Biochemist: The site on this globin from Cellvibrionaceae is mostly helical, with oily side chains lying among charged and polar ones. How does a nanobody cover the first kind while satisfying the second? Here are the sequences, each numbered straight along its chain, with no antibody numbering scheme.

Target: MSHTKSQKMEEILELAANALGDITSLVLREFYQRCPEAKEMFSNLSYGNSTNLEASMVDAALYCMMNWIDRPLDVTSKLENAVPLHDYWNVPVEYCVKFQRAVFDVIKRAIEDQELHEFLGEIQQELVSTIENVSKVES

Starting nanobody: QVQLVESGGGLVQAGGSLRLSCAASGITFSNSSMAWYRQDPGKQRALVARILIFGFTSYDDSVKGRFTISRDNAKNTVHLQMNSLKPEDTAVYYCNAFDWDSYQDYWGQGTQVTVSS

Structure prediction before any mutation:
């Protein structure tokens, strides 16, 4: 049976879940290396409970990744609600993009198959473009 | 209609073990992120461990290596295996579900864990 996009994403996520232990720690390390200033910003926004915020961000990014193929309208709707709140809090939208990229890069580490790796790159570009587009809506 | 029922709490000596269980009904369990939170008096609930729909896990640093979260989608249950318990682990522990279909958080009533010296 040929692999559909949905089947490829499920395979990737299963491989990553089996291979990676604490994905939240890996993602946060990757993200904070790219955006060291964000650590203080998120601590301020969370009033000292940054662990809950950080885990929720990873959960949301994984949800977007897992559901982009089969539920793109649902993912887009959730992003349309969440991304503009970052502007309200004076959090640059580039952090949303960088966070989603960090999640993809951590997941890619568990994947050696080149076809799956290239597929992830395509989905990454689609999601990142969507995040950027929702941040620019003038409506 | 949604129910999260925790069990397995109690009193245990330091160094001992407990296994918390949470039985869920009324949610789309297979499309829910499940978690255990703890609450100390006068504080907000804090994440202890989370398990996502494909089995990704995350843990608070203070429990890594000692606690293990797991889920059984066939039985709609989530568990927290708590090993090498310390007095600092004393708290009320809550089961949480975030159901991605309803976009709602649900909470159990909590179970007390007390670790004595």
């Amino acid at each position: 049976m040929s692999h559909t996009k949905s089947q490829k994403m499920e395979e990737i996520l299963e491989l990553a879940a089996n291979a990676l232990g604490d994905i939240t720690s890996l993602v946060l390390r990757e993200f904070y290396q790219r955006c060291p200033e964000a650590k203080e910003m998120f601590s301020n926004l969370s009033y000292g409970n940054s662990t809950n915020l950080e885990a929720s961000m990873v959960d949301a990014a994984l949800y977007c990744m897992m559901n982009w193929i089969d539920r793109p309208l649902d993912v887009t709707s959730k992003l349309e609600n969440a991304v503009p709140l970052h502007d309200y809090w004076n959090v640059p939208v580039e952090y949303c993009v960088k966070f989603q990229r960090a999640v993809f890069d951590v997941i890619k580490r568990a994947i050696e198959d080149q076809e799956l790796h290239e597929f992830l790159g395509e989905i990454q570009q689609e999601l990142v473009s969507t995040i950027e587009n929702v941040s620019k809506v003038e409506s | 209609q949604v129910q999260l029922v925790e069990s397995g709490g109690g009193l245990v000596q330091a160094g001992g073990s407990l296994r918390l269980s949470c039985a869920a009904s009324g949610i789309t369990f297979s499309n829910s992120s499940m978690a255990w939170y703890r609450q100390d008096p006068g504080k907000q609930r804090a994440l202890v461990a989370r398990i996502l729909i494909f089995g990704f896990t995350s843990y608070d640093d203070s429990v890594k290596g000692r606690f293990t979260i797991s889920r059984d989608n066939a039985k709609n249950t989530v568990h927290l295996q708590m090993n090498s318990l310390k007095p600092e682990d004393t708290a009320v522990y809550y089961c949480n579900a975030f159901d991605w279909d309803s976009y709602q958080d649900y909470w159990g009533q909590g179970t007390q864990v007390t670790v004595s010296s």

Structural biologist: All the structures and binding outcomes here are computed, not measured. At the start, the binder's CDR2 covers the target's hydrophobic patch around L13, L62 and M66, while CDR3 reaches D59, Y63, R71 and K78.

Biochemist: The binder's F54, in CDR2, rests against the target's L13 and M66. Is F54S predicted to help binding, hinder it, or neither?

Structural biologist: To hinder it. The variant has no reliable pose, so its contacts are unknown. A hydroxyl may be a poor partner for those oily neighbours.

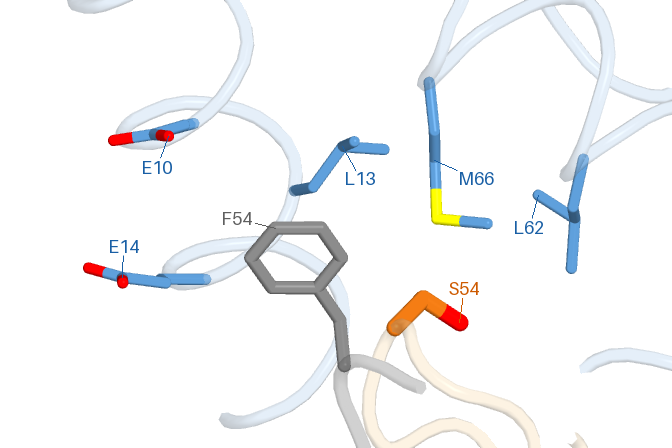
F54S laid onto the earlier design's pose, with the old side chain gray, the new one orange and target residues, including L13 and M66, blue. These views use one predicted model apiece and draw its polar contacts as dashes; the discussion ignores those that don't recur across predictions.

Biochemist: The binder's F56, also in CDR2, nestles among the target's L13, A16, A17, I23, L62 and I107. With F56P, is predicted binding stronger or weaker?

Structural biologist: Weaker. The pose is uncertain, but proline probably cannot fill that pocket, and it constrains the backbone too.

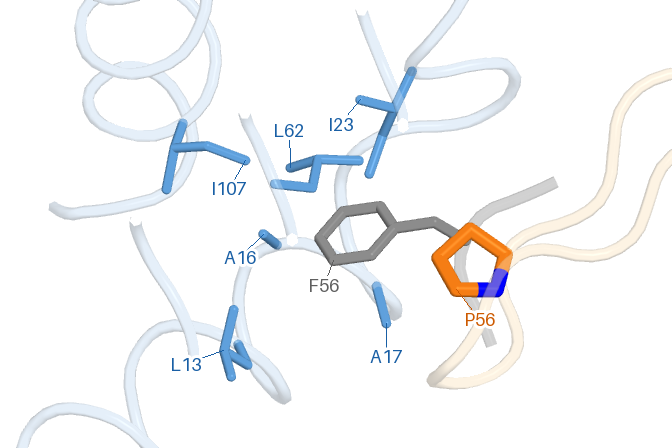
F56P with the target's L13, A16, A17, I23, L62 and I107.

Biochemist: F54V puts valine in place of the ring touching L13 and M66. Is it expected to bind more tightly than the working design?

Structural biologist: No, essentially the same, so F54 stays. There is no dependable pose, but the tie suggests that the ring is not essential.

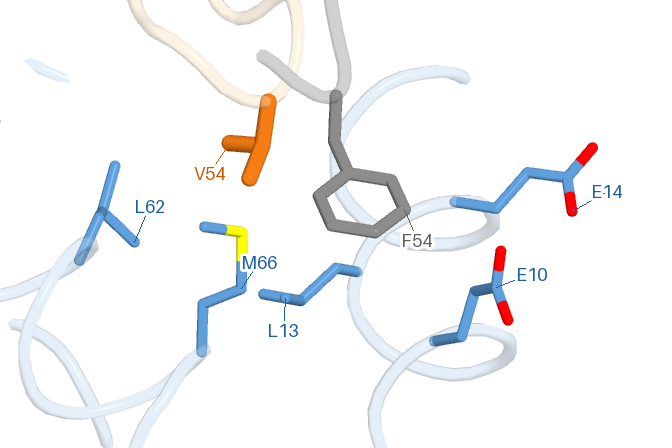
F54V near the target's L13, L62 and M66.

Biochemist: What is the computed verdict on F54I, at the same spot beside L13 and M66?

Structural biologist: A hindrance. With the pose unresolved, I cannot explain why isoleucine fares worse than valine. Hydrophobicity alone does not account for it.

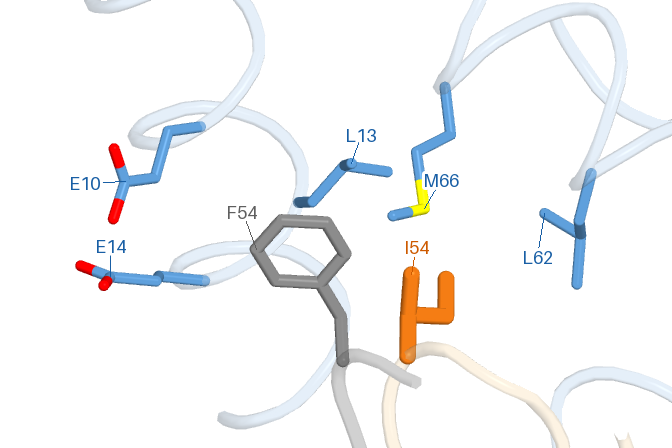
F54I near the target's L13, L62 and M66.

Biochemist: The binder's S58 hydrogen-bonds to the target's T24. Does S58P come out stronger or weaker in the prediction?

Structural biologist: Weaker, with no trustworthy pose. Proline has neither a hydroxyl nor a backbone NH, so it may cost that bond or distort this end of CDR2.

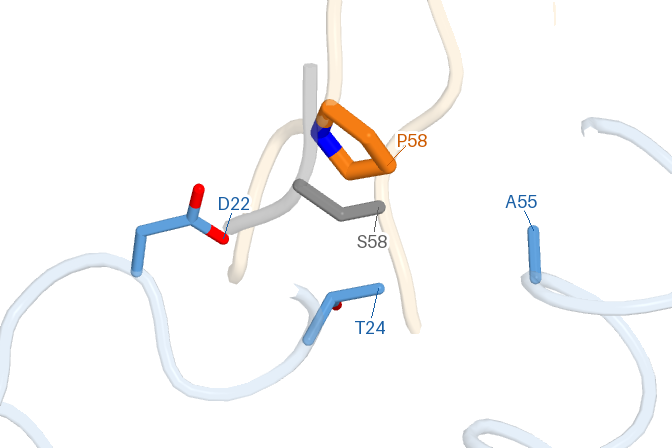
S58P with the target's D22, T24 and A55.

Biochemist: F56I swaps the ring in the pocket between L13, I23 and L62 for an aliphatic group. Is tighter binding predicted?

Structural biologist: No, weaker. The placement is uncertain, though a shorter, branched side chain plausibly leaves part of the pocket empty.

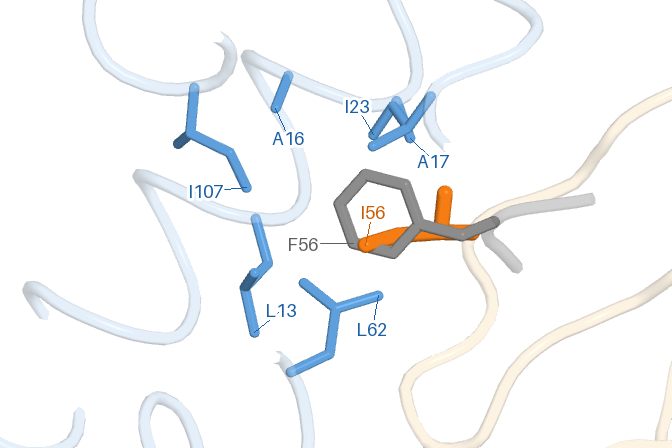
F56I among the target's L13, A16, A17, I23, L62 and I107.

Biochemist: The binder's L52 lies against the target's D59 and L62. Should we expect L52T to help or hinder?

Structural biologist: Hinder. No pose is firm enough to read, but threonine, being smaller and more polar, probably covers less of that helix.

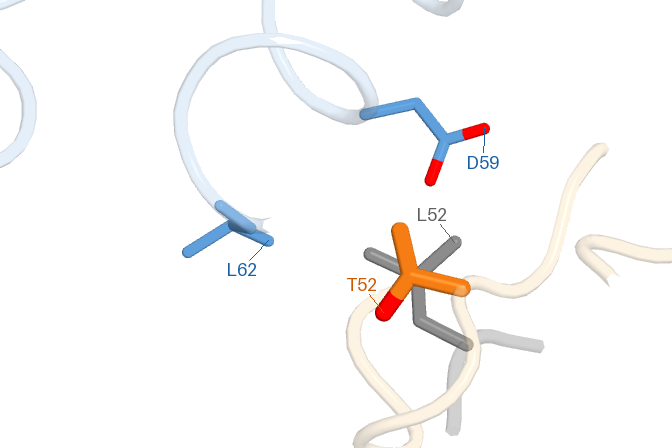
L52T beside the target's D59 and L62.

Biochemist: The binder's G55 has no consistent contact with the target. Which word fits the modelled binding of G55N, stronger or weaker?

Structural biologist: Stronger, and it joins the working design. N55 only grazes the target's A17, so contacts hardly explain the gain. Asparagine tolerates many of the turn conformations that glycine adopts, and may steady CDR2.

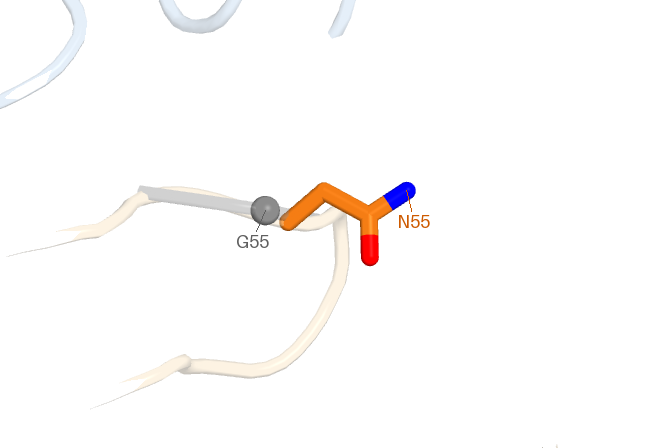
G55N, with no target residue close enough to be drawn.

Biochemist: The binder's I53 touches the target's M66. Is I53L predicted to bind more tightly than the working design?

Structural biologist: Yes, much more tightly, and it is kept. L53 meets the target's Y63, and its backbone hydrogen-bonds to D59. Elsewhere, the binder's R50 gains hydrogen bonds to the target's N52 and S56, and the binder's framework L47 settles against N52. Moving the branch away from the backbone may let the whole loop seat better.

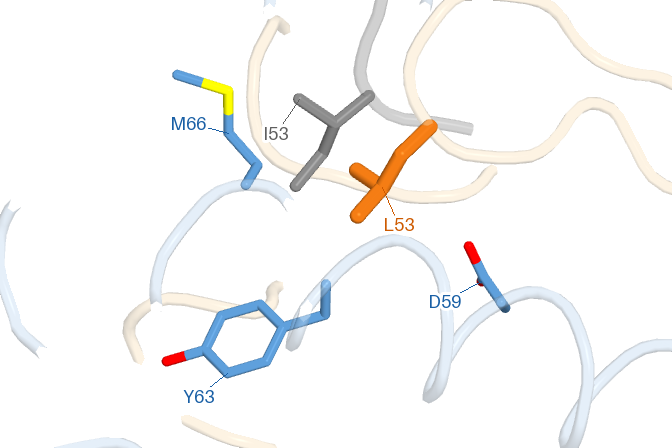
I53L with the target's D59, Y63 and M66.

Biochemist: F54G removes the side chain that lies against L13 and M66 altogether. How does the prediction judge it?

Structural biologist: A help, so it carries forward. G54 only brushes L13, A17 and M66. The binder's N31 now meets the target's Y63 and hydrogen-bonds to N67, and L53 reaches L62, although framework contacts with the target's T51 and N52 are lost. Glycine may give the loop room or backbone freedom that its neighbours exploit. The serine, valine and isoleucine variants had a different loop around them, so the comparison is imperfect.

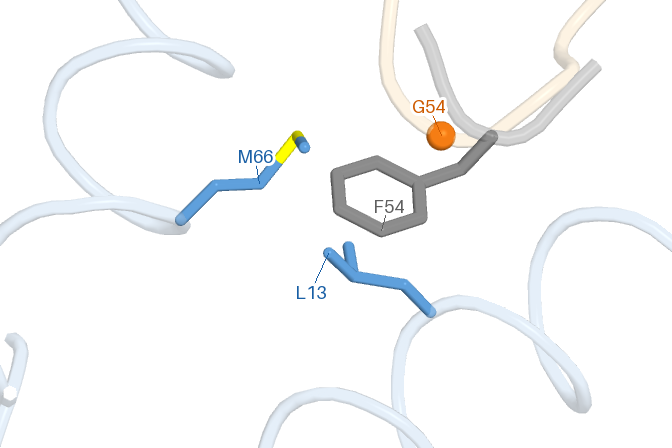
F54G beside the target's L13 and M66.

Biochemist: Take that N31, in CDR1, touching Y63 and bonded to N67. Is N31F computed to be stronger or weaker?

Structural biologist: Much weaker. F31 lies against the target's R71 instead, the L53 contact with L62 goes, and so does a backbone hydrogen bond from the binder's D101 to the target's K78. The ring cannot replace the amide's bond, and its bulk probably disturbs the fit.

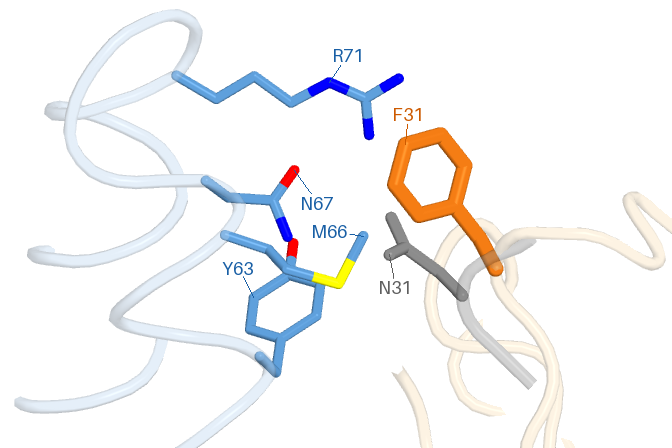
N31F with the target's Y63, M66, N67 and R71.

Biochemist: F56 now contacts L13, A16, A17, I23 and L62. Does F56M tighten predicted binding?

Structural biologist: No, it weakens it greatly. Methionine keeps most of those partners and reaches I107, but loses L13. The binder's D105 gains a hydrogen bond to the target's H86, while the bonds from R50 to N52 and D101 to K78 disappear. A flexible chain may anchor the loop less firmly than a flat, rigid ring.

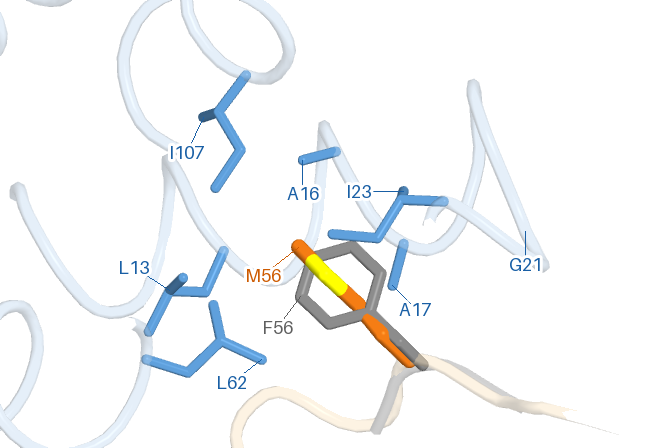
F56M among the target's L13, A16, A17, I23, L62 and I107.

Biochemist: The binder's N55 just skims A17. Is N55L a help or a hindrance in the model?

Structural biologist: A large hindrance. Leucine does contact L13, A17 and M66, but the pose shifts. The binder's R50 gains a salt bridge to D59, while its S33 loses a hydrogen bond there, and N31 trades its N67 bond for one to Y63. Leucine may suit the turn poorly, or pull the binder out of register as it buries itself.

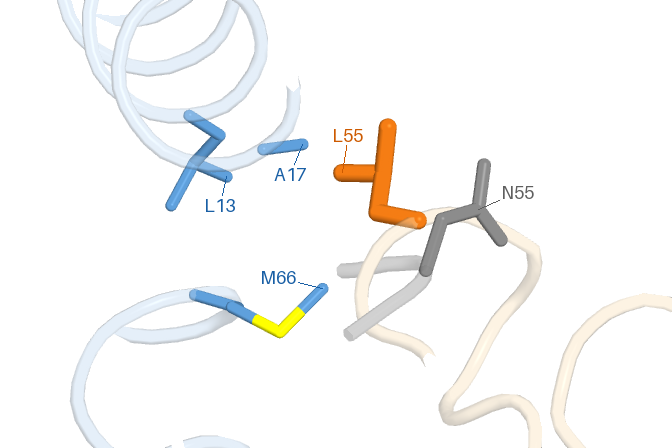
N55L with the target's L13, A17 and M66.

Biochemist: The binder's S30, in CDR1, makes only glancing contact with M66. For S30R, is the forecast stronger or weaker binding?

Structural biologist: Stronger, and the working design takes it up. R30 lies along M66 and hydrogen-bonds to that residue's backbone and to N67. Arginine's length probably lets it cover a nonpolar surface and still reach polar partners.

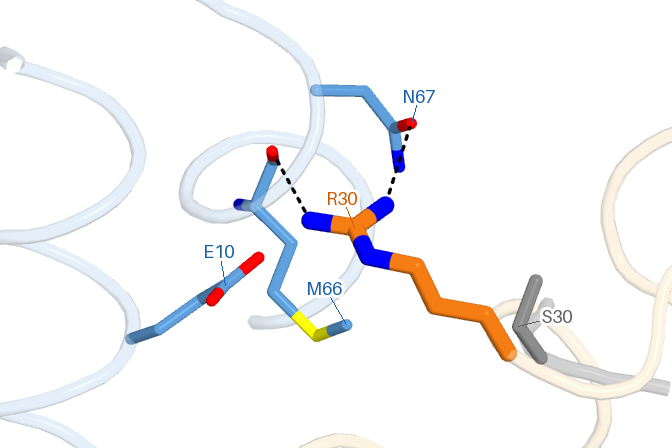
S30R with the target's E10, M66 and N67.

Biochemist: The binder's Y103, in CDR3, leans on the target's K78. Is Y103F expected to bind more tightly?

Structural biologist: No, about equally, so tyrosine stays. F103 has no persistent target contact, which suggests that neither the hydroxyl nor its ring's contact with K78 contributes much.

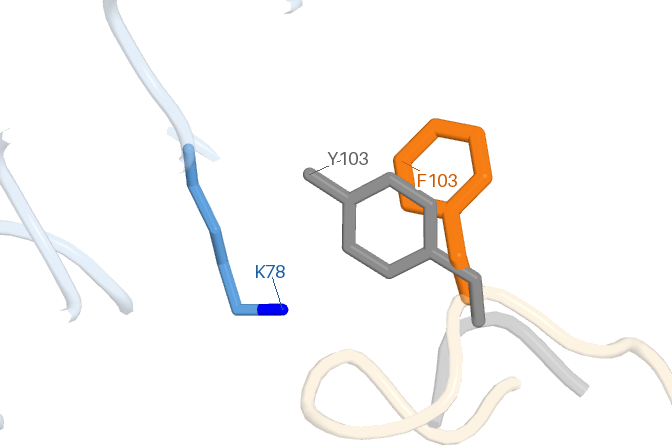
Y103F beside the target's K78.

Biochemist: What is the predicted verdict on F56I in the present working design, where the ring still touches L13, A16, A17, I23 and L62?

Structural biologist: A severe hindrance. Isoleucine reaches only I23 and L62. R30 loses its bond to N67, N31 leaves Y63, and the binder's W100 leaves the target's S56. An underfilled pocket seems to loosen the interface well beyond CDR2.

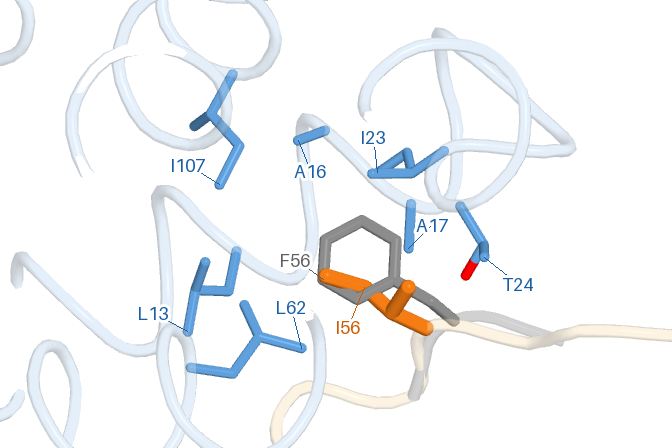
F56I with the target's L13, A16, A17, I23, L62 and I107.

Biochemist: G54 sits lightly by L13, A17 and M66, and G54F restores the original ring. Stronger or weaker, as modelled?

Structural biologist: Much weaker. F54 contacts the target's E10, L13, E14 and M66, yet R30 loses its bond to N67 and W100 its contact with S56. The ring may act as a wedge, gaining local contacts at its neighbours' expense.

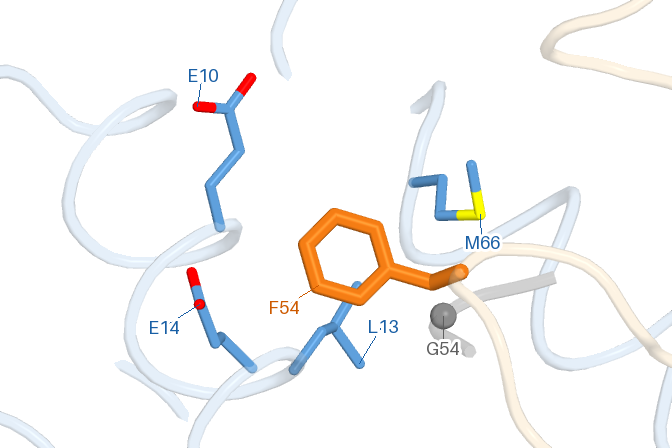
G54F with the target's E10, L13, E14 and M66.

Biochemist: Which design comes out best overall?

Structural biologist: The one carrying S30R, I53L, F54G and G55N. It is predicted to bind far better than the starting nanobody, with a confidently modelled interface.

Its sequence: QVQLVESGGGLVQAGGSLRLSCAASGITFRNSSMAWYRQDPGKQRALVARILLGNFTSYDDSVKGRFTISRDNAKNTVHLQMNSLKPEDTAVYYCNAFDWDSYQDYWGQGTQVTVSS

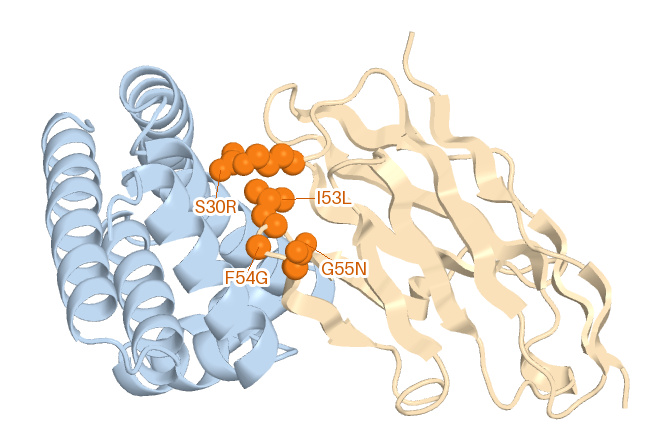
The whole final complex, with the target pale blue, the binder pale orange and side chains that differ from the start as orange spheres.

Biochemist: So what does this target want from a binder?

Structural biologist: The predictions favor phenylalanine at binder position 56, filling the target's pocket of L13, A16, A17, I23 and L62. They favor leucines at 52 and 53 along the helix running from V58 to M66, then glycine at 54 and asparagine at 55, which hardly touch the target and probably shape the loop. In CDR1, they favor a long hydrogen-bond donor at 30 and a small amide at 31, both reaching the target's N67.

The modelled interface also rests on the binder's S33 and W100 at D59, R50 at N52, and D101 in a salt bridge with R71, though no variant tests these. Position 103 accepts either tyrosine or phenylalanine.

The predictions argue against proline at 56 or 58, aliphatic substitutes at 56 and threonine at 52. They also disfavor large hydrophobic groups at 31, 54 and 55, where new local contacts come with losses elsewhere in the interface.